A lysine projects from a helix of the target, a helix-turn-helix XRE domain protein from Desulfuromonadales, toward the face of a 119-residue nanobody. All structures here are modelled, and every effect on binding is a prediction drawn from them rather than a measurement.

Target: MKRPDAKEMKRLRQEFFNDIEEGRITLAEATRRMRKILGMNRREYAEKVLKIGFETLQAVETGKGNPTLKTLKIIGAPFGLEVGFVRKKGE

Starting nanobody: EVKLVESGGGLVQPGGSLRLSCAASGFTISNKDMGWYRQTPGKQRDLVADIYPADIAGYGDSVKGRFTISRDNTKNTVYLQMNSLKPEDTAVYYCARQESSRKRIYYYWGQGTQVTVSS

Co-folded model of the target and the binder:
Amino acid sequence: MKRPDAKEMKRLRQEFFNDIEEGRITLAEATRRMRKILGMNRREYAEKVLKIGFETLQAVETGKGNPTLKTLKIIGAPFGLEVGFVRKKGE
Amino acid sequence: EVKLVESGGGLVQPGGSLRLSCAASGFTISNKDMGWYRQTPGKQRDLVADIYPADIAGYGDSVKGRFTISRDNTKNTVYLQMNSLKPEDTAVYYCARQESSRKRIYYYWGQGTQVTVSS
């Protein structure tokens, strides 16, 4: 799995945080993107970074399942994210 | 108040090693993007290494394989181990805390520590 170099990782992280702040990204998309920014496959990321089950991560990344609050906190931690609500855009 | 204090700089011969330390106060480093940058006179500060939450690290091309960034959350301190030093590594080294918000990165800087690699 090819990992981005330091400048590319910083750029990808900035784009990701912008998308998070603008509310343009779903939980599933965010979770996949965090893993891809680090250049890891799903099993590697679940086991080495998150310390959760492969199937647990897969469920979140595919928009299936009902993750616990604890699982969501674990998923956000490597990127310094917290669990919260966002206001819907456009009405 | 956010405060970063670098130490460990000095004069070293080519091929030598130094370990830089960055003691942080006013915040906890564990969930922050931290890094080391360096600057030579007349040039912009260049990225040397970043360390992110979960101890994920990135390195500039010129130092990859020679430098290692790490952190000790119990001492609230970030380190830069510099091995196989070259004259072109001569610079002032700055510790940084980075905050990404919207379209900007905000930096908190230390005062820097001089590293000189010379025969």

Numbering runs sequentially along each chain, without an antibody scheme, and residues belong to the nanobody unless marked as the target's. The lysine, target Lys10, initially meets Tyr37, Asp50, Gln98 and Ile105, while Asp33 pairs with target Arg13. Each variant is made from the best design so far, called the template.

In CDR2, Tyr52 rests against target Met9 and Arg13, and Ala54 against target Pro78. Does changing Tyr52 to Phe and Ala54 to Val gain or lose affinity?

Prediction: It loses affinity. The variant cannot be placed reliably, so contacts cannot tell whether the missing hydroxyl or the added bulk matters.

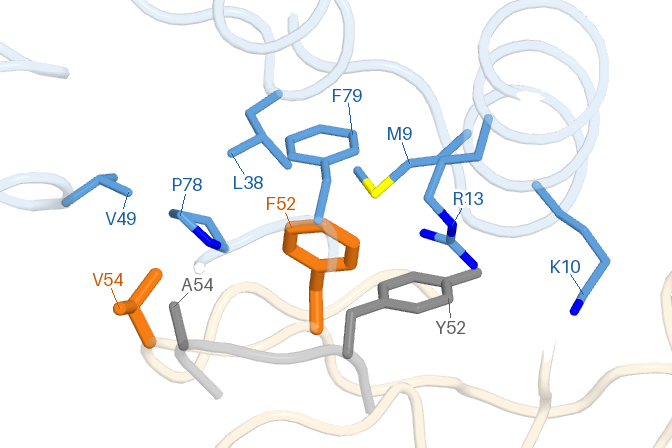
Tyr52 to Phe and Ala54 to Val, with old side chains gray, new ones orange, and target residues including Met9, Arg13 and Pro78 blue. Dashes in these pictures mark polar contacts in a single prediction; the discussion ignores those that don't recur across predictions.

Gln98 in CDR3 hydrogen-bonds to target Lys10. Would you expect Gln98 to Asp to destabilise the complex?

Prediction: No, it is likely greatly stabilised, and this variant becomes the template. Asp98 forms a salt bridge with the lysine, whose positive charge probably favors a carboxylate over an amide. Ser101 also gains contact with target Phe17, and Arg102 a backbone hydrogen bond with target Gln14.

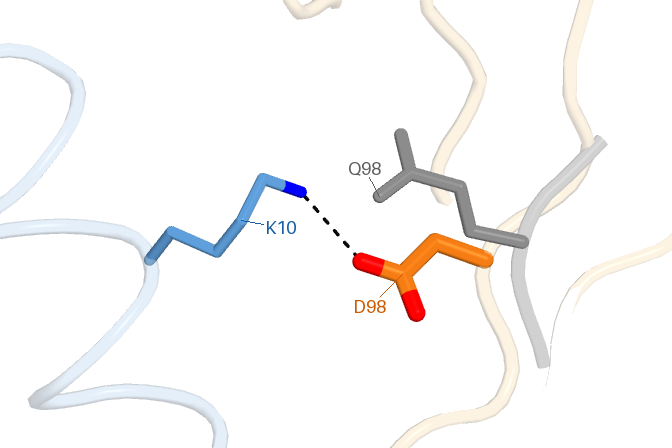
Gln98 to Asp beside target Lys10.

Ala57 has no steady partner, while Lys103 contacts target Asn18 and pairs with target Glu22. Do Ala57 to Thr and Lys103 to Asn make a stronger binder?

Prediction: Yes, stronger, and both substitutions join the template. Asn103 trades the salt bridge for hydrogen bonds to target Asn18 and Glu22, while Thr57 makes no lasting contact. The amide may suit this polar patch, but neither substitution is tested alone.

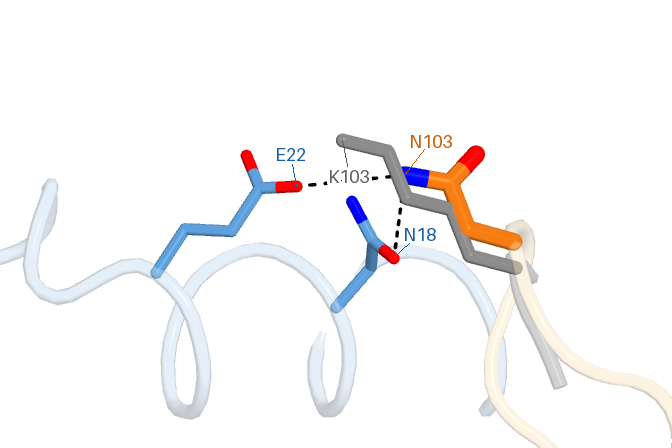
Lys103 to Asn beside target Asn18 and Glu22.

Tyr107 grazes target Lys10 and Gln14. Does Tyr107 to Trp raise or lower affinity?

Prediction: It lowers affinity sharply. No dependable arrangement emerges. The larger ring may crowd CDR3, though such light contacts do not explain the loss.

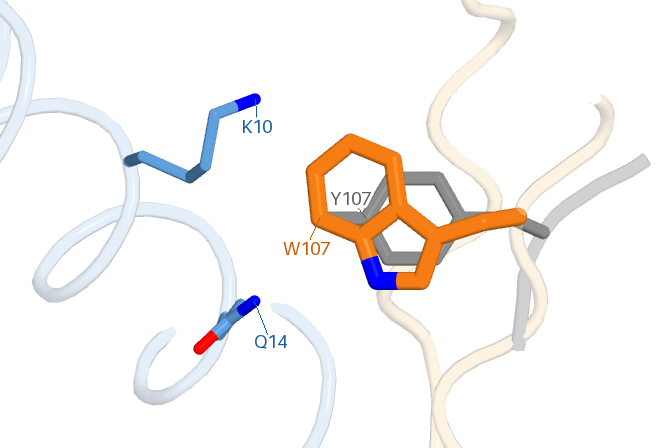
Tyr107 to Trp near target Lys10 and Gln14.

Ser100 touches target Gln14, and Arg102 bonds to that residue's backbone and pairs with target Glu15. Would Ser100 to Phe with Arg102 to Gly destabilise the complex?

Prediction: Yes, it is likely severely destabilised. Phe100 spreads over target Lys10, Arg13, Gln14 and Phe17, and the Gly102 backbone bonds to target Glu21. The salt bridge disappears and Ser101 leaves target Phe17 and Asn18, suggesting a displaced loop.

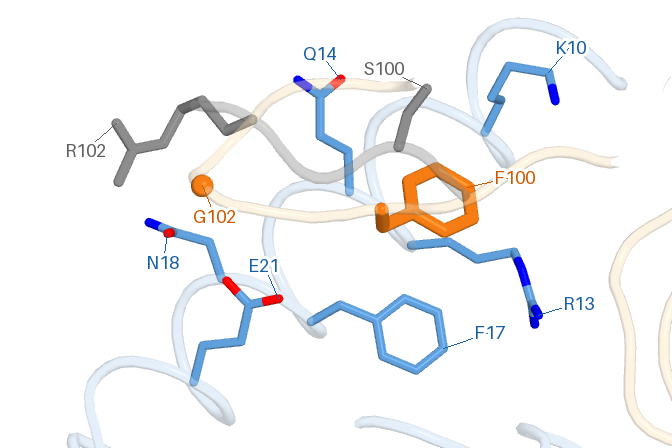
Ser100 to Phe and Arg102 to Gly near target Gln14, Phe17 and Glu21, with the old binder overlaid on the new pose.

With Ser100 against target Gln14 in the template, does Ser100 to Phe alone give a stronger binder?

Prediction: No, a much weaker one. The ring makes the same broad contacts, and Ser101 again loses target Phe17 and Asn18. Bulk here seems sufficient to push neighbouring residues out of place.

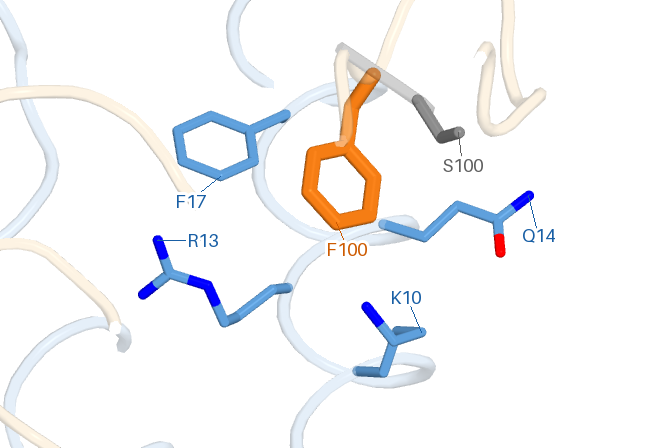
Ser100 to Phe among target Lys10, Arg13, Gln14 and Phe17.

Pro53 lies against target Pro78, and Gly58 skims target Ala6. Is affinity gained or lost with Pro53 to Glu and Gly58 to Ala?

Prediction: Affinity is lost. Ala58 settles against target Ala6 and Met9, but Glu53 only brushes the region around target Pro78, and Tyr37 loses its bond to target Lys10. A charge may be ill suited to that nonpolar target loop.

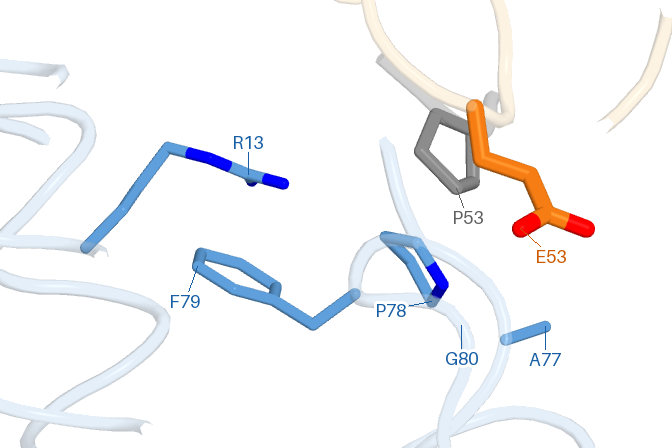
Pro53 to Glu near target Ala77, Pro78 and Gly80.

Ser100 meets target Gln14, and Asn103 hydrogen-bonds to target Asn18 and Glu22. Should Ser100 to Phe with Asn103 to Arg destabilise the complex?

Prediction: Yes, probably by a wide margin. Phe100 touches target Gln14 and Phe17, and Arg103 forms a salt bridge with target Glu22 but leaves target Asn18. Ser101 and Arg102 also lose contacts, again consistent with a shifted CDR3.

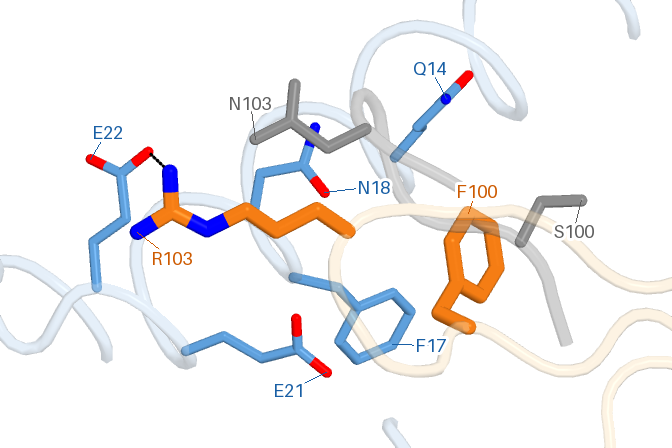
Ser100 to Phe and Asn103 to Arg near target Phe17, Asn18 and Glu22, with the old binder overlaid on the new pose.

Pro53 contacts target Pro78, while Arg102 engages target Gln14, Glu15 and Asn18. Do Pro53 to Glu and Arg102 to Gly strengthen binding?

Prediction: No, binding is far weaker. The modelled placement is too uncertain to read, though disturbing both CDR2 and CDR3 plausibly removes support at separate patches.

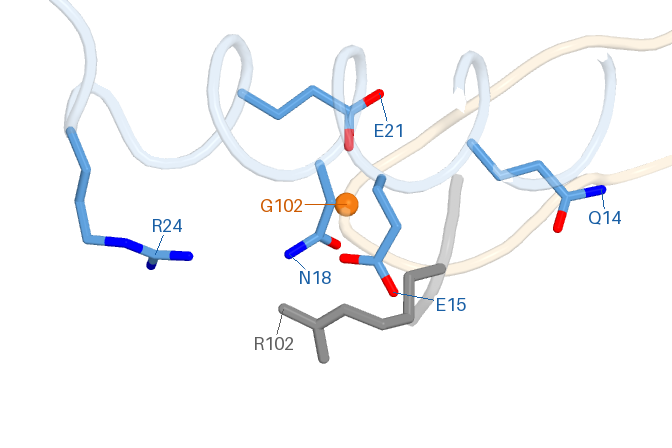
Arg102 to Gly near target Gln14, Glu15 and Asn18, with the variant overlaid on the template's pose.

Gly58 just reaches target Ala6, and Asn103 bonds to target Asn18 and Glu22. Does combining Gly58 to Ala with Asn103 to Arg gain or lose affinity?

Prediction: It loses affinity. Ala58 contacts target Ala6 and Met9, but Arg103 finds no steady partner. As in the earlier Ala58 variant, Tyr37 releases target Lys10, so the added methyl may tilt the nanobody, although its effect is not isolated.

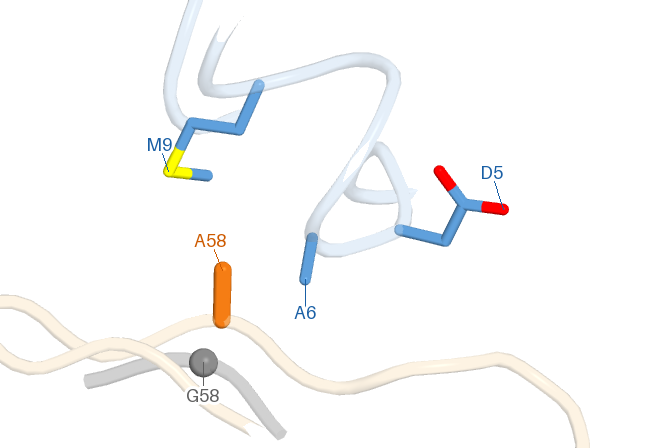
Gly58 to Ala near target Asp5, Ala6 and Met9.

The Tyr52 ring lies across target Met9 and Arg13. Would you expect Tyr52 to Ala to destabilise the complex?

Prediction: Yes, it is likely greatly destabilised. No trustworthy binding geometry appears. A methyl group presumably cannot cover the methionine and the arginine's hydrocarbon stem as a ring does.

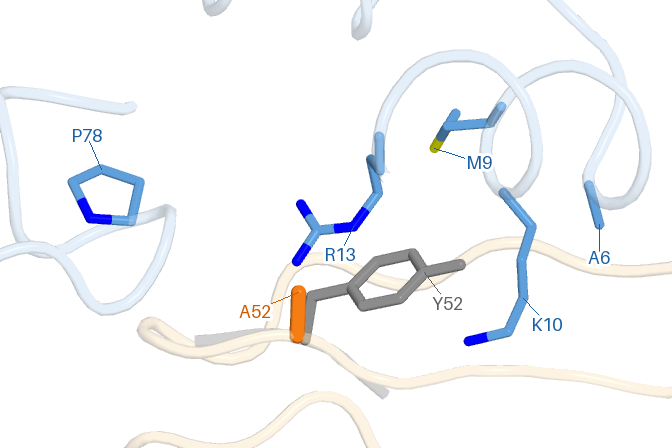
Tyr52 to Ala near target Met9, Lys10 and Arg13.

Ala54 touches target Pro78, and Ser100 touches target Gln14. Is the variant with Ala54 to Phe and Ser100 to Phe a stronger binder?

Prediction: No, much weaker. Phe54 reaches target Val49, Ala77 and Pro78, and Phe100 spans the helix, but Ser101 and Arg102 lose contacts. Phe100 could account for the loss, leaving the effect of Phe54 unknown.

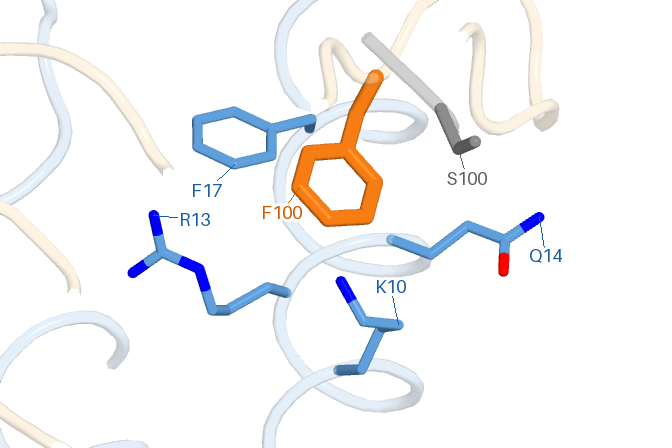
Ser100 to Phe beside target Lys10, Arg13, Gln14 and Phe17.

Pro53 sits against target Pro78. Does Pro53 to Glu alone raise or lower affinity?

Prediction: It lowers affinity greatly, and the complex cannot be modelled with confidence. Glutamate probably sacrifices both proline's rigidity and its nonpolar fit. Why the loss is milder alongside Ala58 remains uncertain.

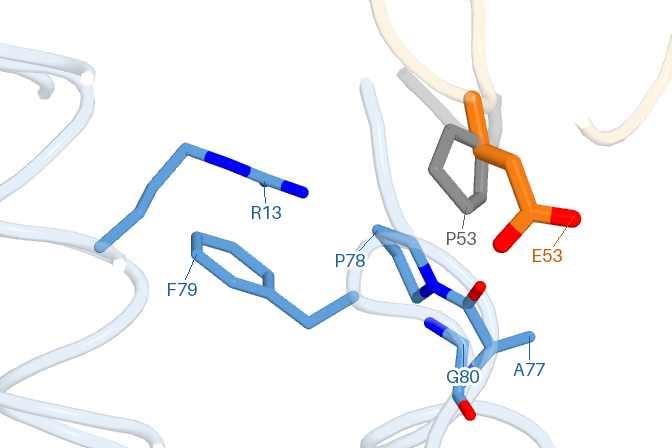
Pro53 to Glu near target Arg13, Pro78 and Phe79.

Pro53 meets target Pro78, and Arg102 pairs with target Glu15. Would Pro53 to Gly with Arg102 to Gly destabilise the complex?

Prediction: Yes, it is likely destabilised. Gly53 only skims the target loop, the Gly102 backbone bonds to target Glu21, and Tyr52 leaves target Met9. The glycines may loosen both binding loops.

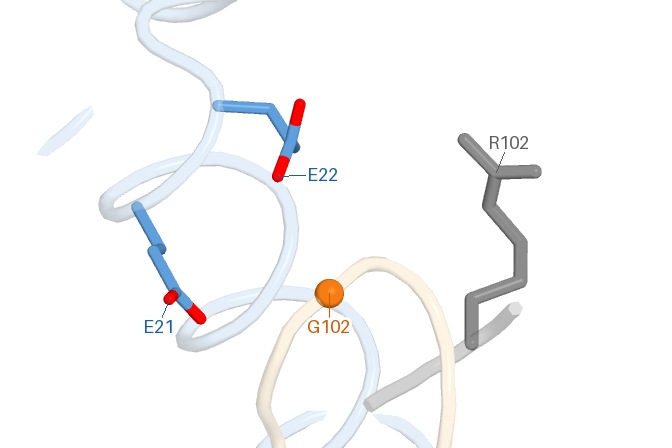
Arg102 to Gly near target Glu21 and Glu22, with the old binder overlaid on the new pose.

Arg102 contacts target Gln14, Glu15 and Asn18, but also lies near the like charge of target Arg24. Does Arg102 to Gly alone make a stronger binder?

Prediction: No, a weaker one. Gly102 keeps the backbone bond to target Gln14, but the salt bridge goes, and Ser101 and Asn103 lose contacts. Arginine's interactions apparently outweigh any repulsion.

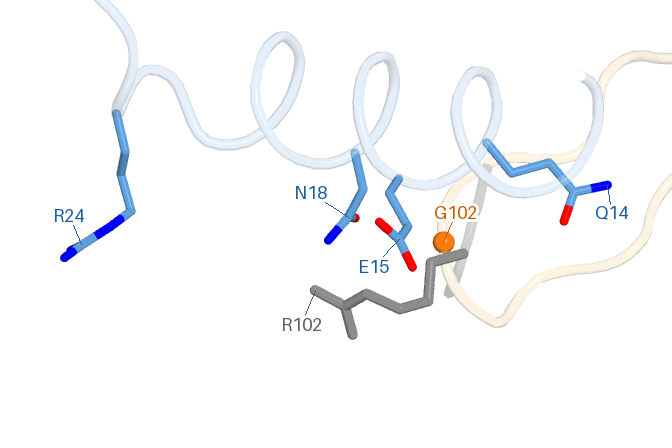
Arg102 to Gly among target Gln14, Glu15, Asn18 and Arg24.

Asp98 pairs with target Lys10, and Asn103 bonds to target Asn18 and Glu22. Is affinity gained or lost with Asp98 to Glu and Asn103 to Arg?

Prediction: Much affinity is lost. Glu98 keeps the salt bridge, while Arg103 touches target Asn18 and bonds through its backbone to target Gln14. Ser101 and Arg102 lose contacts, suggesting that one or both longer side chains shift the loop.

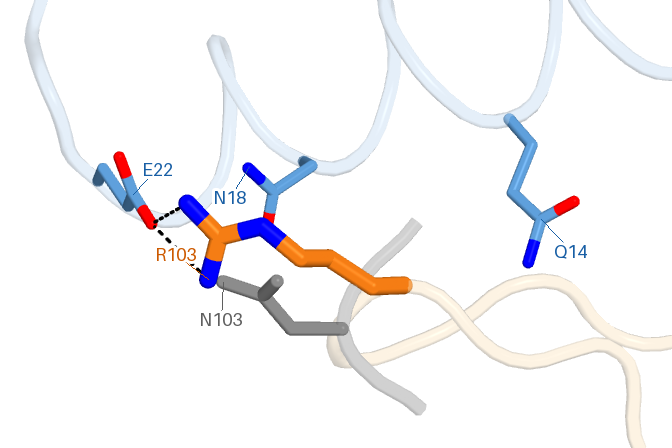
Asn103 to Arg near target Gln14, Asn18 and Glu22.

The best design overall carries Gln98 to Asp, Ala57 to Thr and Lys103 to Asn. It is predicted to bind far better than the starting nanobody, with moderate confidence in its modelled interface.

Final nanobody: EVKLVESGGGLVQPGGSLRLSCAASGFTISNKDMGWYRQTPGKQRDLVADIYPADITGYGDSVKGRFTISRDNTKNTVYLQMNSLKPEDTAVYYCARDESSRNRIYYYWGQGTQVTVSS

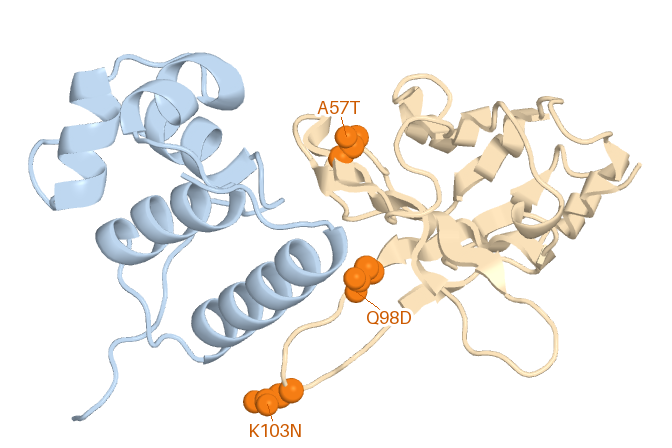
The final complex, with the target pale blue, the nanobody pale orange and the substituted side chains as orange spheres.

The predictions favor acidic partners for the target's basic residues: Asp50 and Asp98, supported by Tyr37 and Leu47, around target Lys10, and Asp33 at target Arg13. Asp98 gives the clearest computed gain. In CDR2, they favor keeping the aromatic Tyr52 over target Met9 and Arg13, and the compact, nonpolar Pro53 and Ala54 at target Pro78. Along the helix from target Gln14 to Glu22, they favor small serines at 100 and 101, a positive Arg102 and a hydrogen-bonding Asn103.

They disfavor alanine at 52, glutamate at 53, phenylalanine at 100, glycine at 102 and tryptophan at 107. Alanine at 58 and arginine at 103 are also doubtful, though seen only in combinations. Above all, the predictions favor matching charges and polar groups over adding bulk that moves CDR3 along the target helix.